The chemical problem at this site on the Veillonella dUTP diphosphatase was how to cover a patch of exposed strands and loops, where aliphatic side chains, prolines and a methionine-bearing strand lay among charged groups. A binder had to bury the nonpolar surface without leaving polar atoms stripped of water and unpaired.

Target sequence: MARTSTKKTQETEAITLNGEQVLIELLNDNAVIPEAKTDGAGCMDITIPMTVSVPPVTVQTKATEIPLGFKVVIPKGHTMRIQLRSSVGRDYPISLANIEGIVDEDFRGEVMLFVRNYSKHIVMLEQGMRVAQCWLEKTVPMTFVAGEVVEDTERGTESGSTGK

Starting binder, an 89-residue miniprotein: FRIYGGDDDEDDVEFLIRYLRRERRRRGRRMSAAARRVADELEAALRAFGEQYRDENGVLQDPSPDDPEYRAQVLRIYALLARFLRLLQ

Structure prediction before any mutation:
């Protein structure tokens, strides 16, 4: 081996991101940058970088972890949400264990899916399948202040619309 | 994917055997010896499972999930399958 290559991350100039841009680092050759299906789509499709089998919950109750092969930097004041694509949720007997993935602005780990199979049959998700979708939301800062809640609305404490 | 389709005549055993044969053909000599050995063991386990649990019409039956022999075989098949997929990565 006649040449030592310089690591890109050590010598790369700082990347300046626009407010809605998400920096993405691919961790292997099979990882795929999420892409929108159409120009008007609010979501970008997430492709899995390896084939996985998802055992039925009758075999294994712990969710199957699917590493997506990338890390992201979520822009300040935003959160990235992840759901199964609607066709996957409709046609496969699987769900995300946490219903919806949430990637906070300070998360720096590999993005993962956690999947459960509610059938008693084999589920194979093949490398290259667009299993999930993601979108970016603005996060409204929130601080809780403890105090007494006063019933000052017509709805009061009723759950649902008037209970009728 | 074929698990959630009412008219598919292919059961899970047939599907997995077909999948293993496709991967052997697709990868050829690039499949490692370890992956081949696991694939051989998995196919044998699948065929034994089919022989034990198919009825006279060839329909794969599901005994009680609490049957210890049935459960042990299912767990072994899934362990072999997971190992095979890791060896392909």
């Amino acid at each position: 081996m006649a040449r030592t290559s310089t690591k890109k991350t050590q010598e790369t100039e700082a990347i300046t991101l626009n407010g809605e841009q998400v920096l993405i680092e691919l961790l292997n050759d099979n990882a795929v940058i999420p892409e929108a299906k159409t120009d008007g789509a609010g979501c970008m499709d997430i492709t899995i970088p390896m084939t996985v089998s998802v055992p039925p919950v009758t075999v294994q109750t712990k969710a199957t972890e699917i590493p997506l092969g990338f890390k992201v930097v979520i822009p300040k004041g935003h959160t990235m949400r992840i759901q199964l694509r609607s066709s996957v949720g409709r046609d496969y007997p699987i769900s995300l264990a946490n219903i919806e993935g949430i990637v906070d602005e300070d998360f720096r780990g590999e993005v993962m899916l956690f999947v459960r199979n509610y059938s008693k049959h084999i589920v194979m998700l093949e490398q290259g399948m667009r299993v999930a979708q993601c979108w970016l939301e603005k996060t409204v800062p929130m601080t809780f202040v403890a105090g007494e809640v006063v019933e000052d609305t017509e709805r009061g404490t009723e759950s649902g619309s008037t209970g009728k | 994917f074929r698990i959630y389709g009412g008219d598919d005549d292919e059961d899970d055993v047939e599907f997995l055997i077909r999948y293993l044969r496709r991967e052997r053909r697709r990868r050829g000599r690039r499949m490692s010896a370890a992956a081949r050995r696991v694939a051989d063991e998995l196919e044998a386990a699948l065929r034994a499972f089919g022989e034990q649990y198919r009825d006279e019409n060839g329909v794969l039956q599901d005994p009680s999930p609490d049957d210890p022999e049935y459960r042990a075989q299912v767990l072994r098949i899934y362990a072999l399958l997971a190992r095979f997929l890791r060896l392909l990565q």

The binder met the site with its N-terminal loop and helices 1 and 3. A script chose the mutations, and each mutant was compared with the best design so far, called the working design. All structures and outcomes here were computed, and no affinity was measured.

## Mutant 1: L75F and L81E

Both mutations fell in helix 3, where L75 grazed target V59 and L81 rested on target S53. The mutant showed a large loss in predicted affinity relative to the starting design. No reliable pose emerged. A carboxylate at 81 may have been costly to bury, though the bulkier F75 could also have contributed.

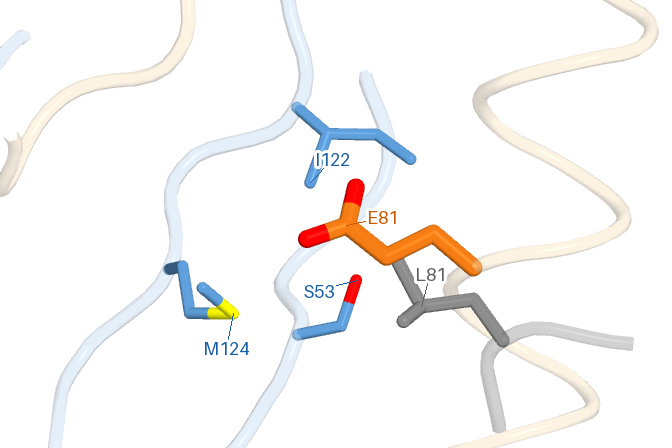
L81E beside target S53, I122 and M124, with the old side chain gray, the new one orange and target residues blue. The close-ups each come from a single predicted structure, whose polar contacts are dashed; the description keeps to bonds found in a majority of the models.

## Mutant 2: I3H and V74F

I3, in the N-terminal loop, lay against target V123, and V74, in helix 3, just reached target V59. The pair was predicted to disfavor binding. H3 found no stable partner. F74 spread over target P56, V59 and I122, but binder Y78 lost P56, and binder D12 and L16 stopped packing on I122. The new ring may have displaced its neighbors.

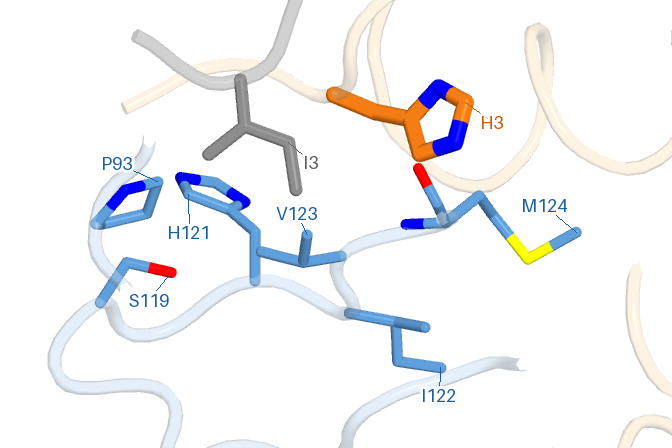
I3H with target P93, H121, I122 and V123.

## Mutant 3: Y19V and D62N

Y19 of helix 1 covered target M124, and loop residue D62 formed a salt bridge with target K120. Modelled recognition was poorer than in the working design. Neither replacement held a contact, and binder F15 also left M124, while D12 and L16 lost their packing on target I122. Valine probably lacked the reach, and asparagine lacked the charge.

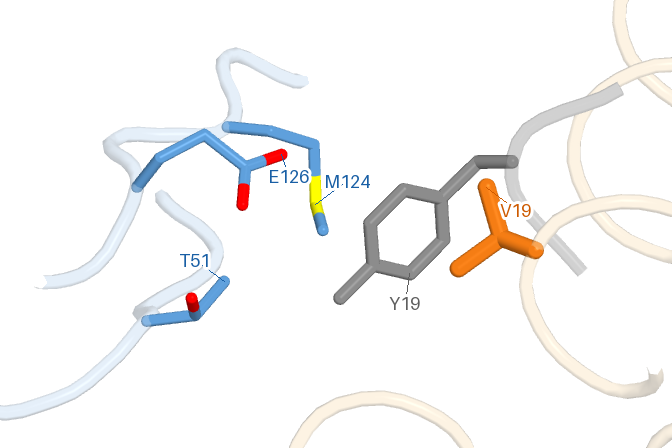
Y19V near target T51, M124 and E126.

## Mutant 4: F1W and L81V

F1, at the N-terminus, brushed target I122, V123 and M124, while L81 sat on target S53. The mutant showed a gain in predicted affinity and became the working design, carrying both mutations forward.

W1 made no lasting contact, but V81 now packed against target M124, plausibly a better partner for a hydrocarbon than serine. The gain came despite losing the salt bridge from binder D62 to target K120 and the hydrogen bond from binder R71 to the target T58 backbone. Neither mutation was tested alone.

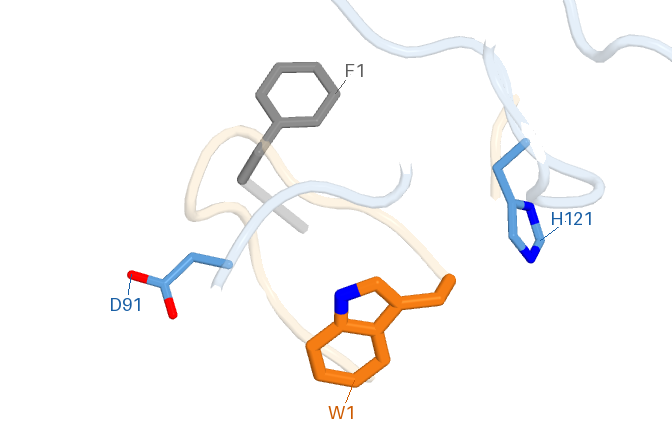
F1W in an overlay, with target D91 and H121.

## Mutant 5: Y78W and V81M

Y78 of helix 3 nestled among target P55, P56, V59 and I122, and V81 touched target M124. These mutations were expected to disfavor binding. W78 kept the tyrosine's partners and added target S53 and V54, while M81 stayed on M124. The contacts did not explain the loss, although two larger side chains a turn apart may have fitted less comfortably.

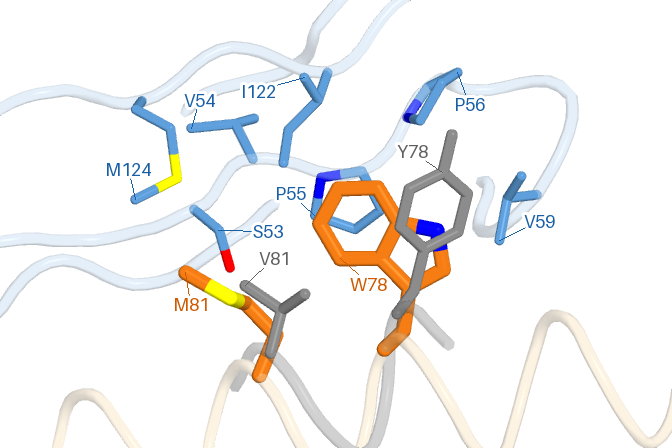
Y78W and V81M with target S53, P55, P56, V59, I122 and M124.

## Mutant 6: R2L and L85I

R2, in the N-terminal loop, had no regular partner, whereas L85 of helix 3 lay across target T51, V52, S53 and M124. Predicted recognition fell below that of the working design. L2 only skimmed target Y92, and I85 lost target V52. Binder R71 gained hydrogen bonds to the target T58 and V59 backbone, to no net benefit. Isoleucine's different shape may have suited the strand less well.

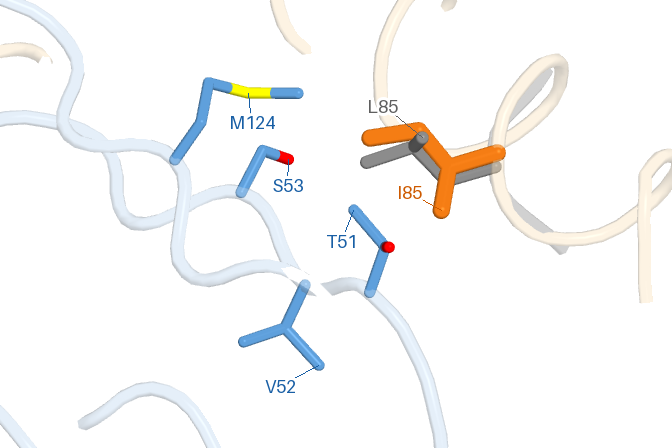
L85I against target T51, V52, S53 and M124.

## Mutant 7: W1F and L85S

W1 had no persistent contact, and L85 covered target T51 to S53 and M124. The mutant showed a steep loss in computed affinity, with no trustworthy pose. Serine would have left most of leucine's nonpolar footprint bare, which seemed a likelier cause than restoring the original F1.

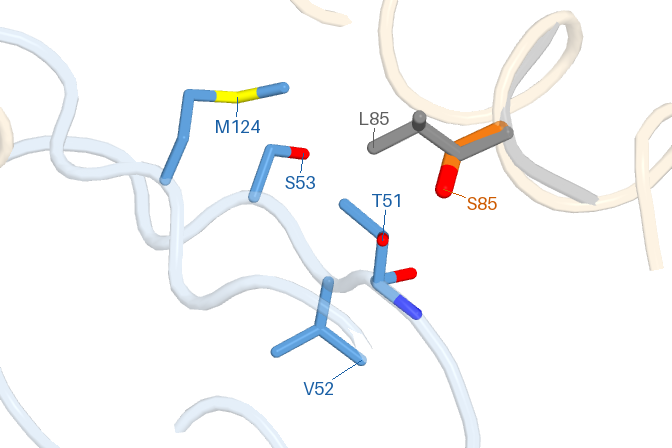
L85S in an overlay, with target T51, V52, S53 and M124.

## Mutant 8: Y78F and L85Y

Y78 lay on target P55, P56, V59 and I122, and L85 spanned target T51 to S53 and M124. Together the mutations strongly disfavored predicted binding. F78 gained target S53 and V54 but lost V59. Y85 shifted to target M50 and T51, leaving V52, S53 and M124, perhaps because its ring could not fit where leucine had. A new hydrogen bond from binder Y19 to target E126 did not compensate.

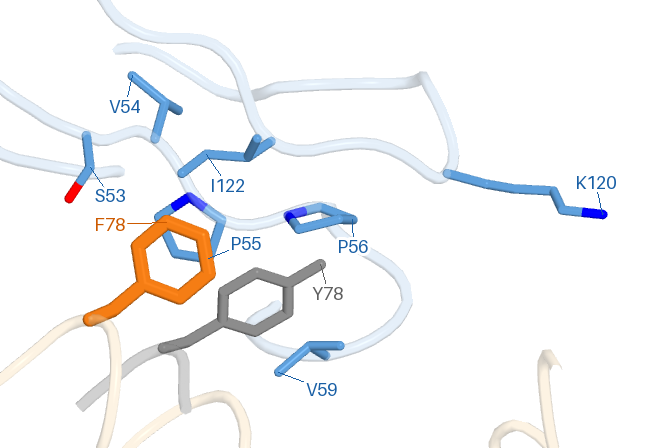
Y78F with target S53, V54, P55, P56, V59 and I122.

## Mutant 9: R22Y and A82L

R22 of helix 1 paired with the carboxylate of target E126, and A82 of helix 3 lightly touched target S53. Modelled recognition was far poorer than in the working design, and the complex could not be placed with confidence. Tyrosine could not replace the ion pair, and leucine may have needed more room than position 82 offered.

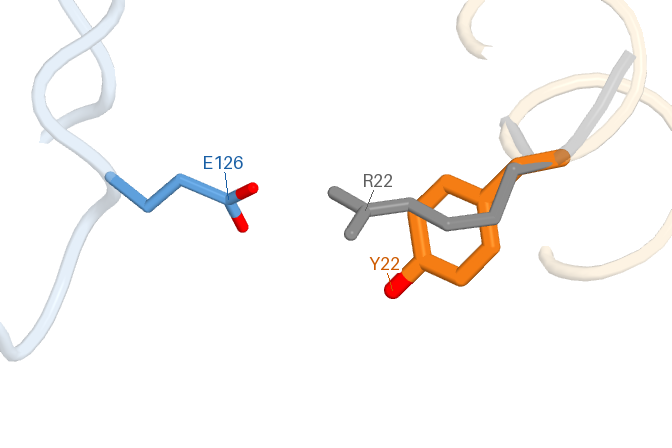
R22Y in an overlay, with target E126.

## Mutant 10: L16V and V74L

L16 of helix 1 leaned on target I122, and V74 now packed against target V59. Predicted affinity was about level with the working design, so neither mutation was kept. V16 still reached I122, while L74 had no consistent contact. Binder D12 regained its packing on I122, and binder D62 its salt bridge to target K120, so small gains and losses may have cancelled.

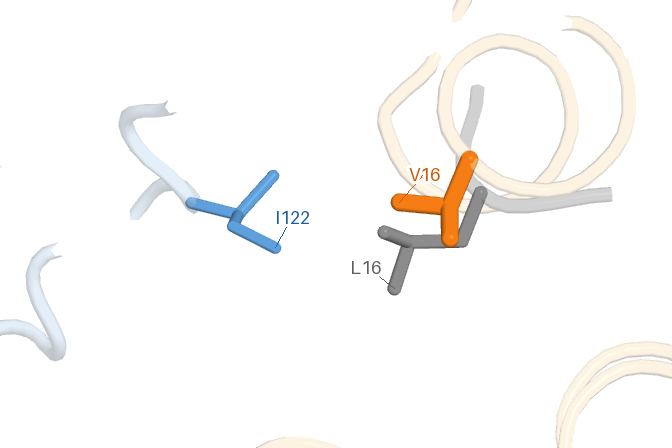
L16V beside target I122.

## Mutant 11: Y78W and L85K

Y78 occupied the patch around target P55, P56, V59 and I122, and L85 the one around target V52 and M124. The combination was predicted to disfavor binding heavily, and gave no dependable pose. W78 had still docked in mutant 5, so suspicion fell on burying a charged lysine at 85.

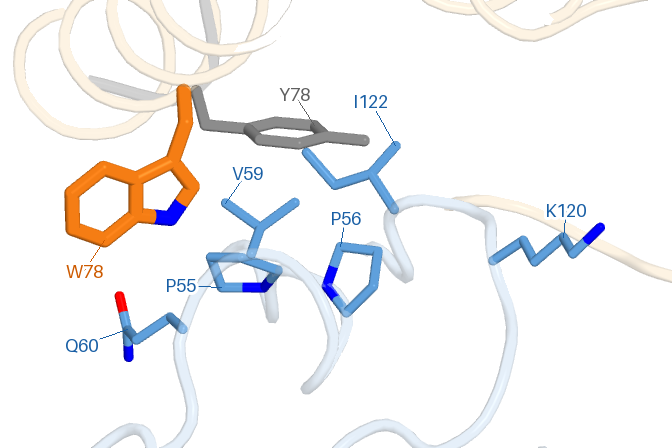
Y78W in an overlay, with target P55, P56, V59 and I122.

## Mutant 12: R22S and L85F

R22 supplied the salt bridge to target E126, and L85 rested on target T51 to S53 and M124. Computed recognition was much poorer than in the working design, with no credible binding mode. The lost charge, a rigid ring in leucine's place, or both could have been responsible.

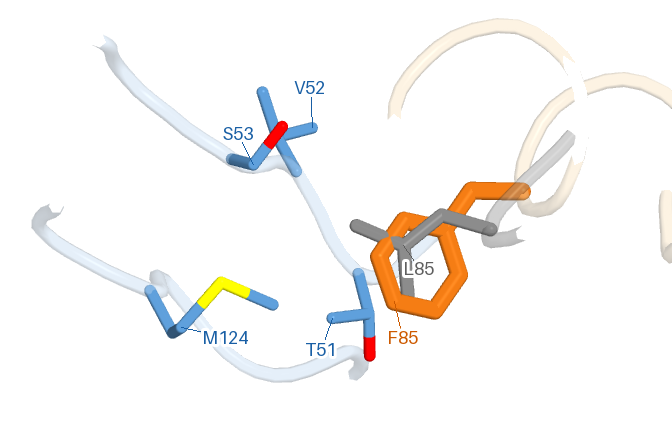
L85F with target T51, V52, S53 and M124.

## Mutant 13: R2A and L85V

R2 lacked a stable contact, while L85 covered target T51, V52, S53 and M124. The mutant showed rough parity in predicted affinity and was not adopted.

V85 retained only T51, but the N-terminal loop engaged anew. A2 packed on target Y92, L125 and M129, and binder W1 and I3 formed backbone-to-backbone hydrogen bonds with target E126 and M124, respectively. This strand-like pairing may have offset both the smaller side chain at 85 and the approach of binder E23 to the like-charged E126.

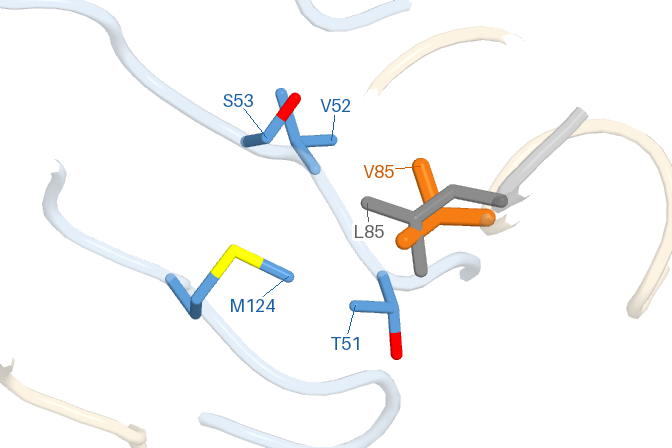
L85V with target T51, V52, S53 and M124.

## Mutant 14: Y19L and Y78A

Y19 lay over target M124, and Y78 over target P55, P56, V59 and I122. The mutations sharply disfavored modelled binding, and no convincing pose remained. Removing a ring from each helix probably gave up too much buried surface, particularly with only a methyl group left at 78.

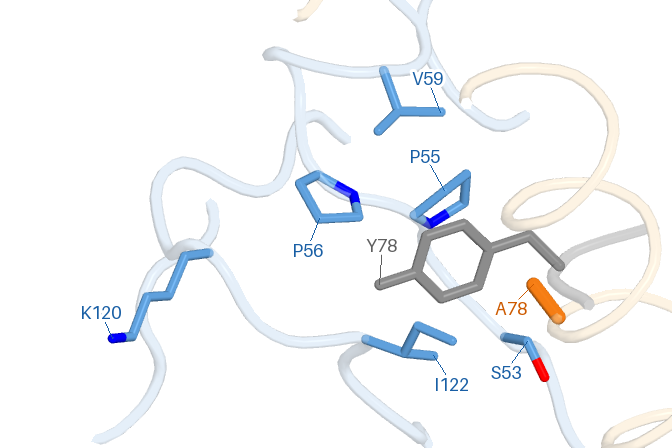
Y78A with target P55, P56, V59 and I122.

## Mutant 15: I3N and V74L

In the working design, I3 packed against target P93 and V74 against target V59. Predicted recognition improved, and this mutant became the working design with both mutations retained.

L74 stayed on V59, and N3 had no steady partner. Its neighbors gained, however: binder R2 packed on target H121 and hydrogen-bonded to the target I122 backbone, and binder Y4 bonded to the target M124 backbone. Asparagine may have let the loop settle differently. V74L had given parity alongside L16V, so its own share remained uncertain.

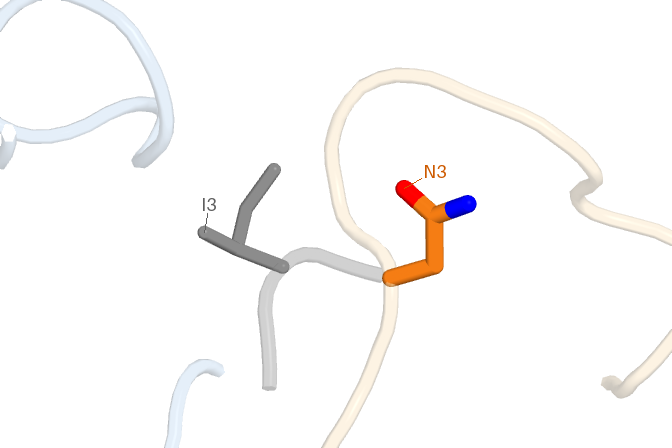
I3N in an overlay, with no target residue close enough to be drawn.

## Mutant 16: Y4E and D12W

Loop residue Y4 packed on target Y92, P93 and V123 and bonded to the M124 backbone. D12 of helix 1 lay against target H121 and I122, hydrogen-bonding to the former and to the latter's backbone. The mutant lost predicted affinity relative to the working design.

E4 held no contact, W12 merely packed on H121, and binder R2 lost its hold on H121 and I122. Glutamate probably suited the nonpolar patch poorly, and tryptophan could not reproduce aspartate's hydrogen bonds.

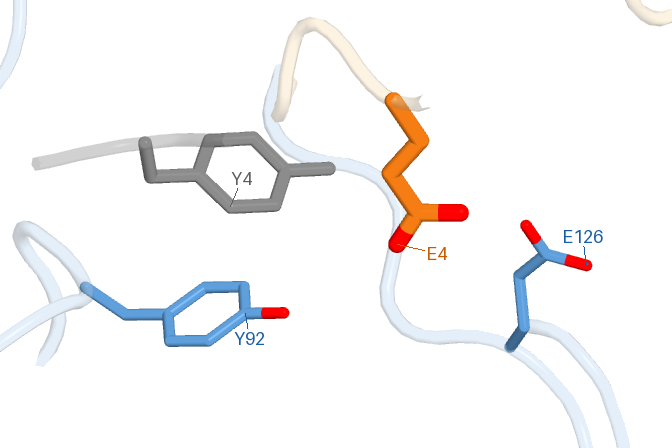
Y4E in an overlay, with target Y92 and E126.

## Mutant 17: L75Y and L85F

L75 touched target V59, and L85 lay on target T51 to S53 and M124. The pair was computed to disfavor binding severely, leaving no reliable pose. This echoed the earlier mutants with a ring at either position and suggested crowding, though the two effects could not be separated.

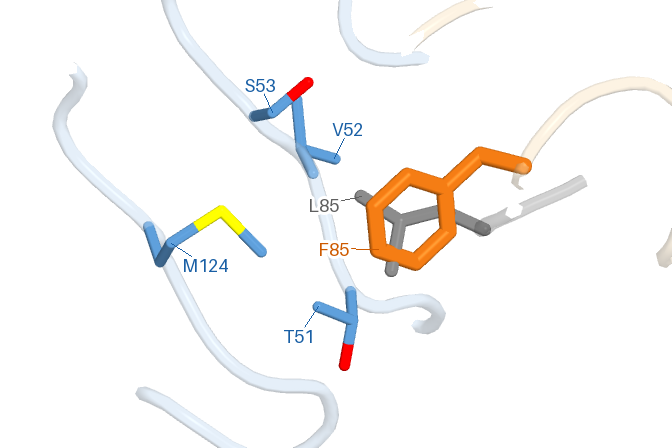
L85F beside target T51, V52, S53 and M124.

## The resulting design

The best design was mutant 15, carrying F1W, I3N, V74L and L81V. Its predicted binding was far better than that of the start, and its interface was modelled with confidence.

Final sequence: WRNYGGDDDEDDVEFLIRYLRRERRRRGRRMSAAARRVADELEAALRAFGEQYRDENGVLQDPSPDDPEYRAQLLRIYALVARFLRLLQ

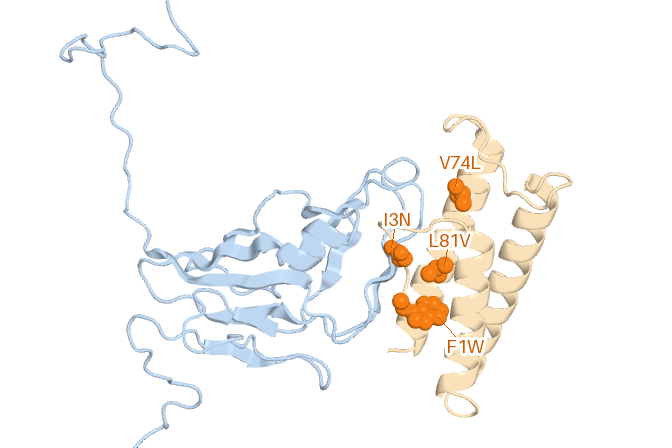
The whole final complex, with the target pale blue, the binder pale orange and side chains that differ from the start as orange spheres.

## What the target wanted

The predictions favored a closely fitted nonpolar face on helix 3: L85 across target T51 to S53 and M124, Y78 over target P55, P56, V59 and I122, V81 on target M124, and leucines at 74 and 75 by target V59. On helix 1 they favored keeping F15, Y19 and an aliphatic residue at 16 against target I122 and M124, flanked by D12 hydrogen-bonding to target H121 and the I122 backbone and by R22 pairing with target E126. In the N-terminal loop, the favored design used R2 and Y4 to bond to the target backbone, with Y4's ring on target Y92, P93 and V123. The salt bridge from binder D62 appeared dispensable.

The predictions went against mutants with charge at 4, 81 or 85, rings at 74, 75 or 85, serine or isoleucine at 85, or any tested replacement of Y19, R22 or Y78. Valine at 85 held level only alongside R2A and new backbone pairing. Because mutations always came in pairs, these preferences remained inferences, but added bulk or a wider footprint did not by itself improve predicted binding.